The target is a putative transcriptional regulator from Lewinellaceae. Its binding site combines an exposed β-strand edge, a neighbouring hydrophobic patch and several charged side chains.

Target sequence: MKEALLISVKPQYVDRILDGTKTIELRKVKPRQADVQLVIIYCTYPNKEVACICKIEEILEMNPTDLWNNYNDWLGIEKASFFDYYQKSTKAVGIKIKDVVALPHELSLDEVRRRLPGFSPPQTYQYVSYKTLHACFADYSTHFIKNAPNTAPSSSRR

The starting design is a 94-residue minibinder: MSEKLREFLEKKGFRIKIELIPDDFTEEEKKELEEDFEELLEELAEEFEAKENNPNAPAPTLFDLIIELRRIIDRLEERFGKKIKARIKIWRKN

Backbone model:
């Protein structure tokens, strides 16, 4: 069963992901599953919504100084903020992303919880099955059939 | 951009914009890329429309679209042997 990575990102950094100036997302530890191909980005307060889905190109791990020296143009963060984030870390992790798909602003936290009962925004990493993601997006496929009796399409399958 | 894909999504209430950012492509290769991409998008739109009209198949979702767009980009990268990045925006019609 395929899974996608789900992470929380602050709005200012989401904006930079969406405009293409930030292509590497920063973490302190590698995700447990190294073979995930997609990352879903939840934009934190005040937006509180799923903002985009990206392809994971590569997961980098090196010390913070090396990451900055080799990749600073793509980190979308000021130098002082970068080293403050890593001030107590000997390792830095960069999730290199591509093929950013910006989503409609309809997947608010409340809407995600309605579709996925028990959902909580991740503190570090969360894994979501493709089956779960299909269910989450099923309302989009039937949205234009308003007020129809319950002849809703069957759930999506792969 | 495939007109059929745009029309399919507009019936669902959505619009889409796709920007391909080819790396180290010649002008001739960029032209070939655009032609290949448009053809693959047309095929995708036809497949989605067929699934939508088939009562025995699940209707395509936005997640299916995202998965298939990624597969198309991967195929084009393989065909040209060069990197292609994409920026894609999907939004709701007014």
């Amino acid at each position: 069963m395929k899974e996608a990575l789900l992470i929380s990102v602050k709005p200012q950094y989401v904006d930079r992901i969406l405009d293409g100036t930030k292509t590497i997302e920063l973490r302190k530890v590698k995700p447990r599953q190294a073979d995930v191909q997609l990352v879903i980005i939840y934009c934190t307060y005040p937006n509180k919504e799923v903002a985009c889905i990206c392809k994971i190109e590569e997961i980098l791990e090196m010390n913070p100084t090396d990451l900055w020296n080799n990749y600073n143009d793509w980190l979308g963060i000021e130098k002082a903020s970068f080293f403050d984030y890593y001030q107590k870390s000997t390792k830095a992790v960069g999730i290199k992303i591509k093929d950013v798909v910006a989503l409609p602003h309809e997947l608010s936290l409340d809407e995600v919880r309605r579709r996925l009962p028990g959902f909580s925004p991740p503190q570090t990493y969360q894994y979501v099955s493709y089956k779960t993601l299909h269910a989450c997006f099923a309302d989009y496929s039937t949205h234009f059939i308003k007020n129809a009796p319950n002849t809703a399409p069957s759930s999506s399958r792969r | 951009m495939s007109e059929k894909l745009r029309e399919f999504l507009e019936k669902k209430g959505f619009r889409i914009k796709i920007e391909l950012i080819p790396d180290d492509f010649t002008e001739e290769e960029k032209k070939e890329l655009e032609e290949d991409f448009e053809e693959l998008l047309e095929e995708l739109a036809e497949e989605f429309e067929a699934k939508e009209n088939n009562p025995n198949a699940p209707a395509p979702t936005l997640f299916d679209l995202i998965i298939e767009l990624r597969r198309i980009i991967d195929r084009l990268e393989e065909r040209f042997g060069k990197k292609i990045k994409a920026r894609i925006k999907i939004w709701r019609k007014n």

All structures and outcomes here are model predictions, not experimental results.

At the start, binder strand 2 uses A86, I88 and I90 to pair backbone to backbone with target D99, V100 and A102. Binder helix 3 lays F63 and I66 on the hydrophobic patch, while binder D74, E77, K83 and R92 form salt bridges. Each mutant is made from, and compared with, the parent sequence, meaning the best binder so far.

## Mutant 1: K12→A + F14→R

The bottom line on K12→A + F14→R is greatly improved predicted binding. In strand 1, F14 lies against target P104 and Y140. Arginine keeps the Y140 contact and adds a salt bridge to target E106, a natural use of its long stem and charged tip. In helix 1, A12 gives up lysine's hydrogen bond to the target S141 backbone but still touches target F144. The salt bridge plausibly helps, although neither mutation is tested alone. This becomes the parent sequence.

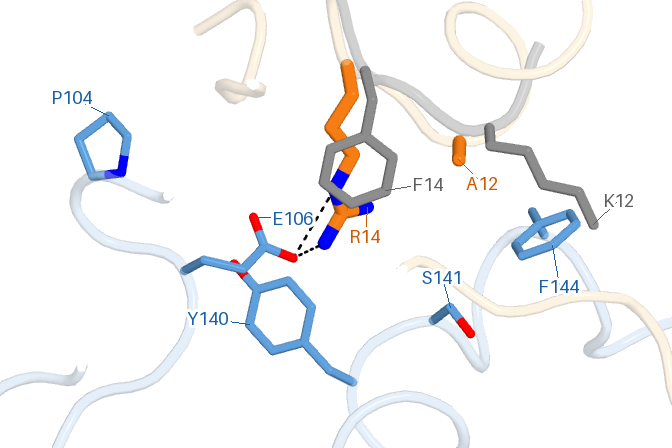
K12→A + F14→R near target P104, E106, Y140, S141 and F144, with old side chains gray, new ones orange and target residues blue. Only one of the repeated predictions is pictured each time, with dashes for its possible hydrogen bonds; the text counts only contacts that most of the models share.

## Mutant 2: L62→K

Predicted affinity after L62→K is sharply reduced. In helix 3, L62 rests against target E106 and F137; with lysine, the model cannot place the binder reliably. A nearby glutamate makes a positive charge look attractive, but partly burying it beside an aromatic ring probably costs too much. The parent sequence stays.

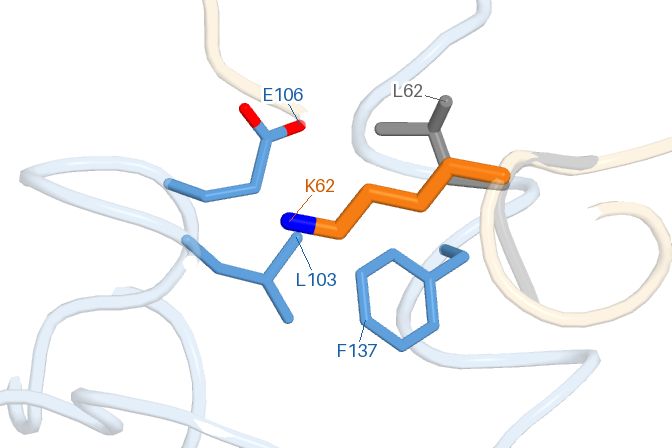
L62→K overlaid on the parent pose, with target L103, E106 and F137.

## Mutant 3: F8→I + T61→W + K89→Y

When binding is modelled for F8→I + T61→W + K89→Y, the combination hurts it badly. In the parent, F8 in helix 1 touches target F144, loop residue T61 touches target F137, and K89 in strand 2 lies over target A102 and P104. No dependable complex emerges for the mutant. Tryptophan may crowd the loop's contact, but the effects cannot be separated, and none of these mutations is kept.

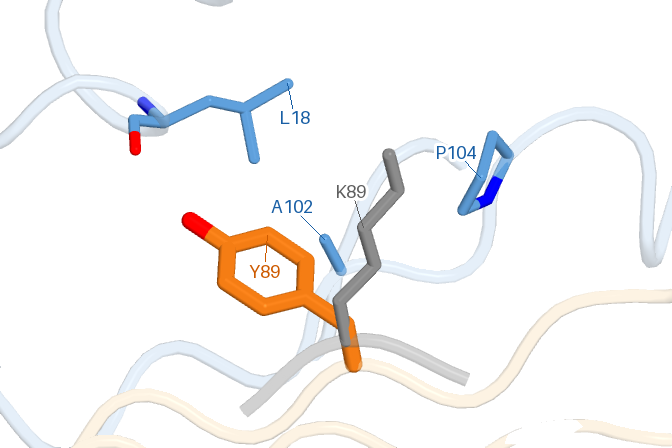
K89→Y overlaid on the parent pose, with target L18, A102 and P104.

## Mutant 4: A12→Q + E77→V

Relative to the parent sequence, A12→Q + E77→V is predicted to be highly detrimental to binding. Valine cannot reproduce the salt bridge from E77 in helix 3 to target K98, and glutamine adds polar bulk where A12 meets target F144. The mutant's placement is uncertain, and either change could be responsible. Both are dropped.

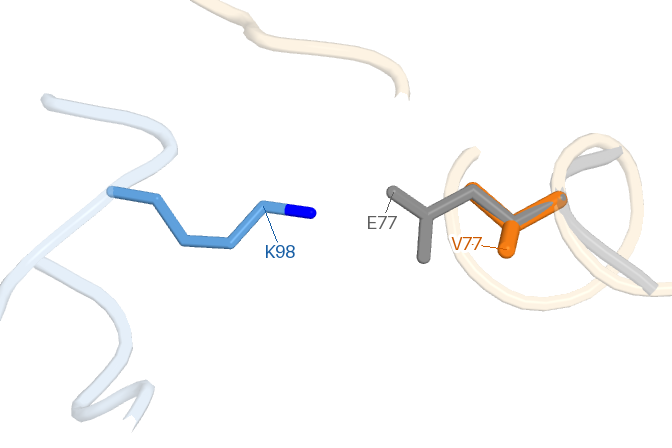
E77→V overlaid on the parent pose, with target K98.

## Mutant 5: F63→V

In the F63→V mutant, the binder's predicted hold on the target is far weaker. The F63 ring reaches from helix 3 into a pocket lined by target L38, I53, Y130, L133, H134 and F137. Valine still meets L133, H134 and F137 but loses the rest of that lining. Being hydrophobic is apparently insufficient if the side chain is too short to fill the space. F63 stays.

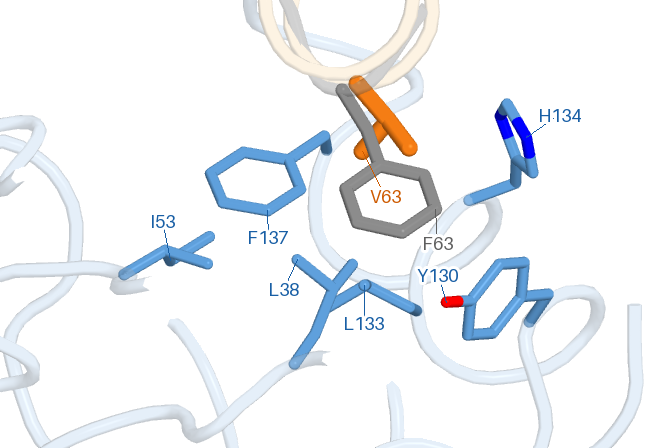
F63→V among target L38, I53, Y130, L133, H134 and F137.

## Mutant 6: F63→W + A86→S + I88→L

Given F63→W + A86→S + I88→L, the model expects greatly diminished binding. The pocket residue grows, while strand 2 changes where A86 touches target D99 and I88 touches target V101. Serine and leucine can still make backbone hydrogen bonds, but added polarity or altered branching could disturb the paired strands. Without a trustworthy bound structure the cause is unresolved, and the parent sequence stands.

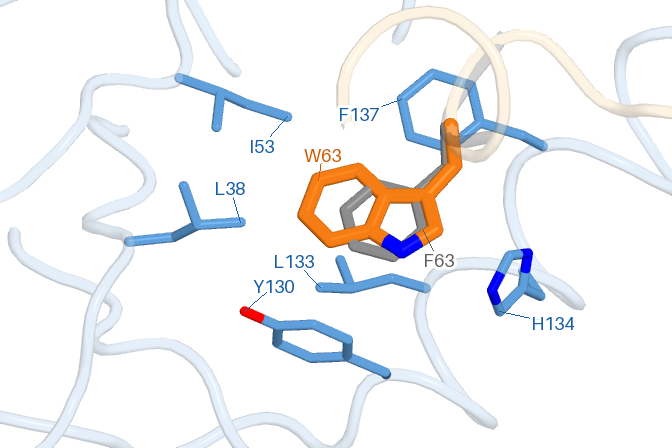
F63→W overlaid on the parent pose, with target L38, I53, Y130, H134 and F137.

## Mutant 7: F8→Y + K85→R + K89→I

For F8→Y + K85→R + K89→I, the bottom line is improved predicted binding. Y8 loses phenylalanine's contact with target F144, R85 only grazes target D99 as lysine does, and I89 inherits the contacts with target A102 and P104. These contacts do not explain the gain, though β-branched isoleucine may steady strand 2. All three mutations enter the parent sequence.

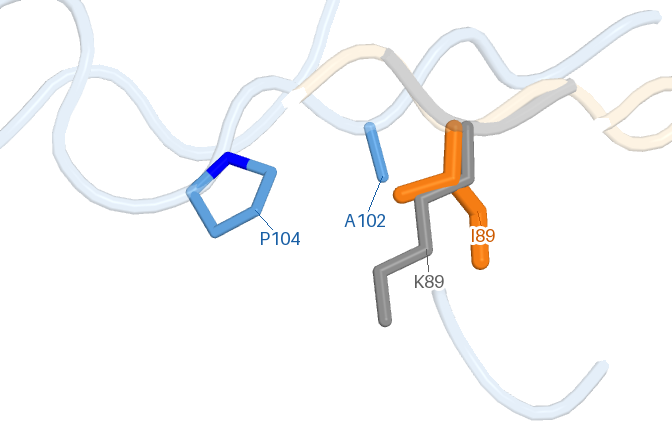
K89→I beside target A102 and P104.

## Mutant 8: F63→Y

Computed affinity falls steeply after F63→Y. Tyrosine adds only a hydroxyl to the ring, yet the binder no longer settles convincingly on the target. That polar tip may point toward target L38 and I53, where it would shed water without finding a good hydrogen-bond partner. The parent sequence keeps phenylalanine.

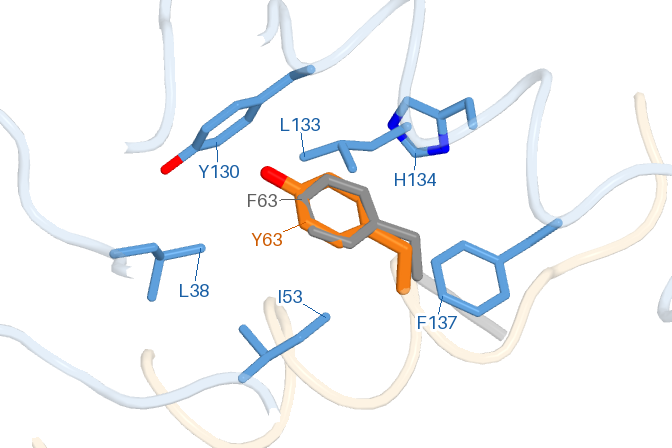
F63→Y overlaid on the parent pose, with target L38, I53, Y130, H134 and F137.

## Mutant 9: K11→R + L62→N + I88→N

Modelling K11→R + L62→N + I88→N shows it hurting binding severely. K11 in helix 1 has no stable target contact, whereas L62 meets target E106 and F137, and I88 covers target V101. The mutant yields no reliable arrangement to inspect, but putting polar amides at those hydrophobic positions seems the likeliest cause. It is set aside.

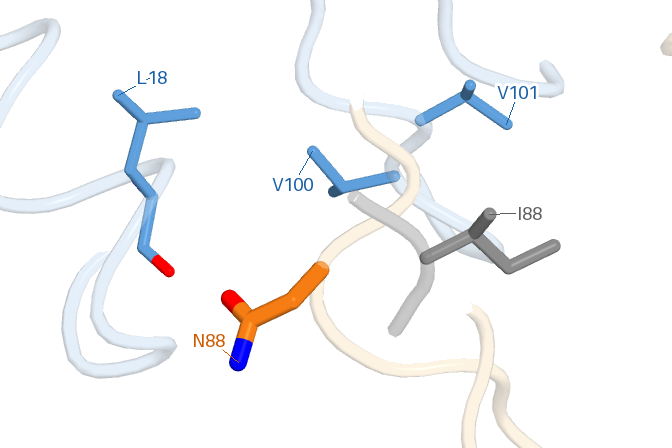
I88→N overlaid on the parent pose, with target L18, V100 and V101.

## Mutant 10: R70→F

R70→F is expected to benefit binding relative to the parent sequence. In helix 3, R70 leans on target K55 and brings its positive charge close to both that lysine and target K2. Phenylalanine removes the charge and nestles against target L38, I53, C54, K55, D99 and V101. Relief of repulsion and broader nonpolar packing probably both contribute, even though binder I67 loses touch with target Y130. F70 is carried forward.

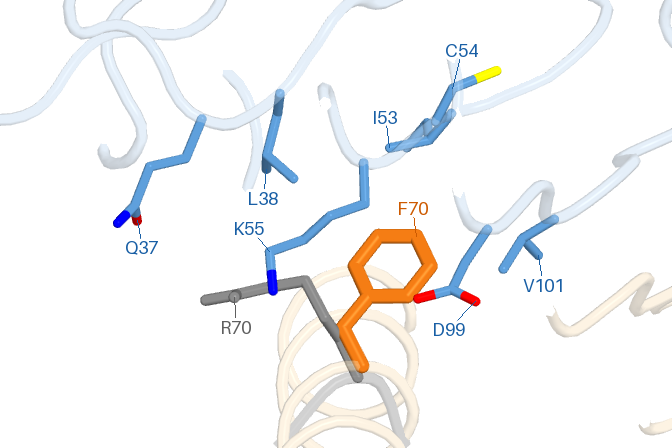
R70→F among target Q37, L38, I53, C54, K55, D99 and V101.

## Mutant 11: I73→V

With I73→V, the binder's modelled hold is about the same. In helix 3, I73 merely brushes target K98 and D99, and the smaller valine rests against that same D99. This seems to be a peripheral position where one carbon matters little. The parent sequence retains I73.

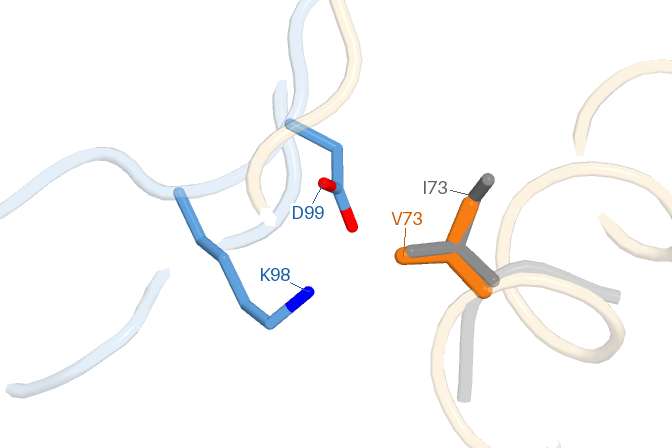
I73→V beside target K98 and D99.

## Mutant 12: E10→I + A12→V + F63→E

Given E10→I + A12→V + F63→E, the model expects much poorer binding. In helix 1, E10 has no lasting target contact, while A12 now lies against target Y140. No credible complex is found for the mutant. Burying glutamate's charge in the pocket that holds binder F63 is the obvious suspect, although valine could also crowd position 12. None of the mutations is adopted.

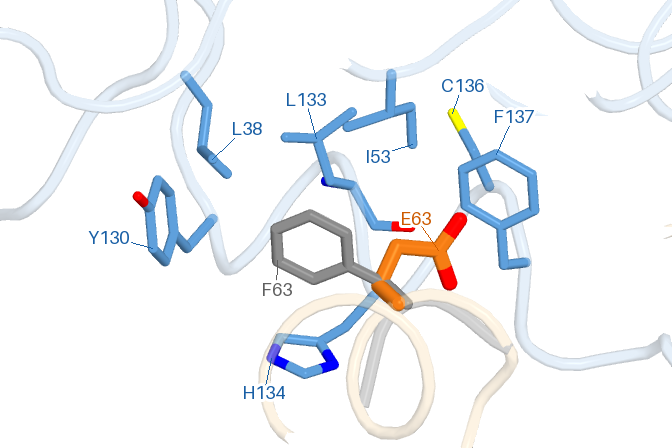
F63→E overlaid on the parent pose, with target L38, I53, Y130, L133 and F137.

## Mutant 13: D74→L + K83→R

The bottom line on D74→L + K83→R is essentially unaffected predicted binding. Leucine in helix 3 forfeits the salt bridge to target K55, but also removes a negative charge near target D99, so the effects may cancel. In the following loop, R83 preserves lysine's salt bridge to target E57. The parent sequence stays.

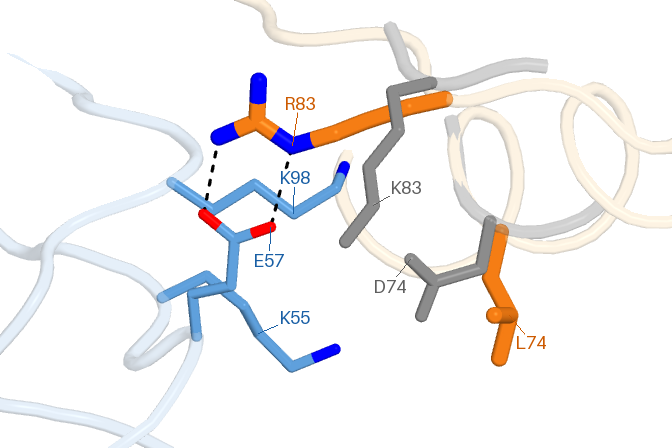
D74→L + K83→R near target K55, E57 and K98.

## Mutant 14: Y8→N + K11→V + E42→Q

Predicted affinity after Y8→N + K11→V + E42→Q is reduced. In the current parent, Y8 hydrogen-bonds to target Y140 and K11 skims target F144. Both contacts vanish, while position 42 in helix 2 has no steady partner before or after. The binder also shifts, separating its F63 from target I53, its W91 from target P104 and its R92 from the target E106 backbone. Helix 1 may therefore help position the rest of the interface. The mutant is dropped.

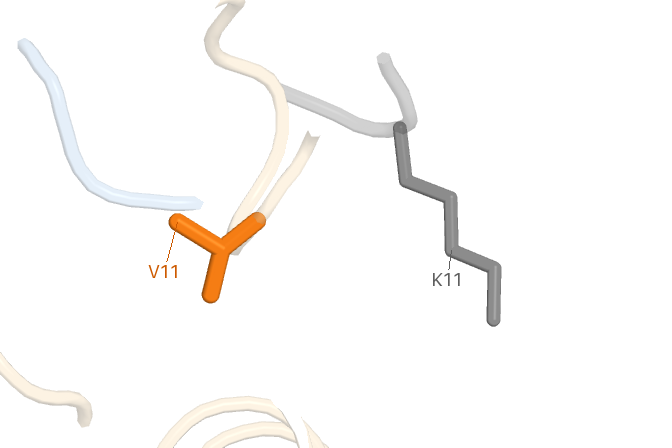
K11→V with the parent overlaid on the mutant's pose, and no target residue close enough to draw.

## Mutant 15: E3→K + E7→M + F63→W

As modelled, E3→K + E7→M + F63→W neither helps nor hurts binding appreciably. Positions 3 and 7 in helix 1 have no persistent target contacts in either form, and W63 touches the same pocket residues as F63. Tryptophan can thus fit, which casts suspicion on the strand mutations of mutant 6, although the parent has changed since then. These mutations are not kept.

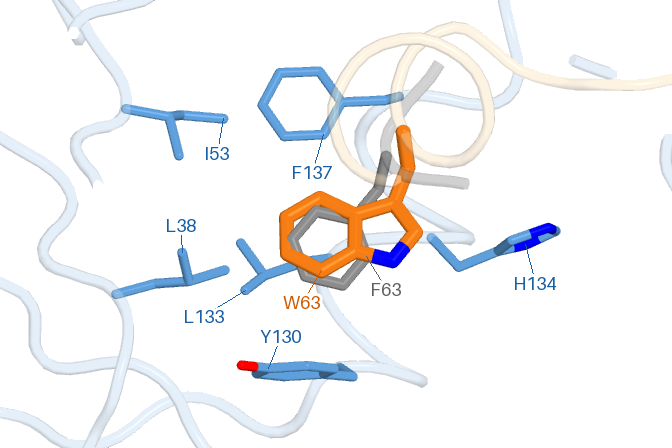
F63→W among target L38, I53, Y130, L133, H134 and F137.

## What this target wants

The best design overall is mutant 10, carrying F8→Y + K12→A + F14→R + R70→F + K85→R + K89→I. Its complex is confidently modelled, and its predicted binding is far better than the starting design's.

Final sequence: MSEKLREYLEKAGRRIKIELIPDDFTEEEKKELEEDFEELLEELAEEFEAKENNPNAPAPTLFDLIIELFRIIDRLEERFGKKIRARIIIWRKN

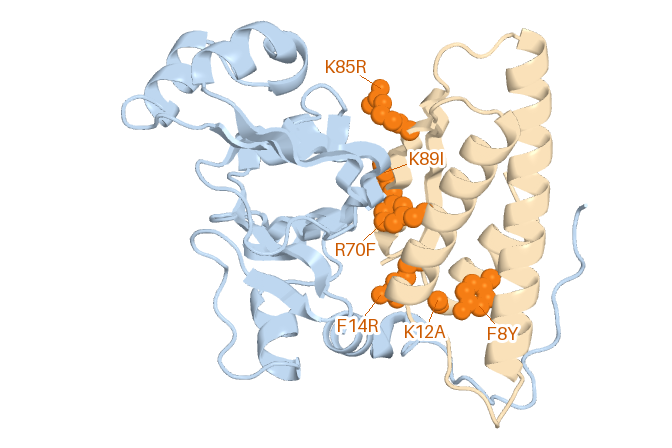
The whole final complex, with the target pale blue, the binder pale orange and side chains that differ from the start as orange spheres.

The predictions favor a binder that pairs a strand with target D99 to A102 and covers the adjacent patch with a hydrophobic helix. On the binder's helix, that means leucine at 62, isoleucine at 66 and phenylalanine at 63 and 70, with tryptophan tolerated at 63 in one background. On its strand, the favored design has nonpolar A86, I88, I89 and I90. Around this core, binder R14 and R92 pair with target E106, binder E77 with target K98, and lysine or arginine at binder position 83 with target E57, while binder Y8 and A12 meet target Y140. Support for these strand and rim choices, and for I66, comes only from contacts or combined mutations.

The predictions disfavor a short side chain or a hydroxyl-bearing ring at binder position 63, lysine at 62, and arginine at 70 beside the target's lysines. Less directly, they argue against charge at 63 and polar residues at 62 or 88. Positions 3, 7, 73 and 74 appear more forgiving.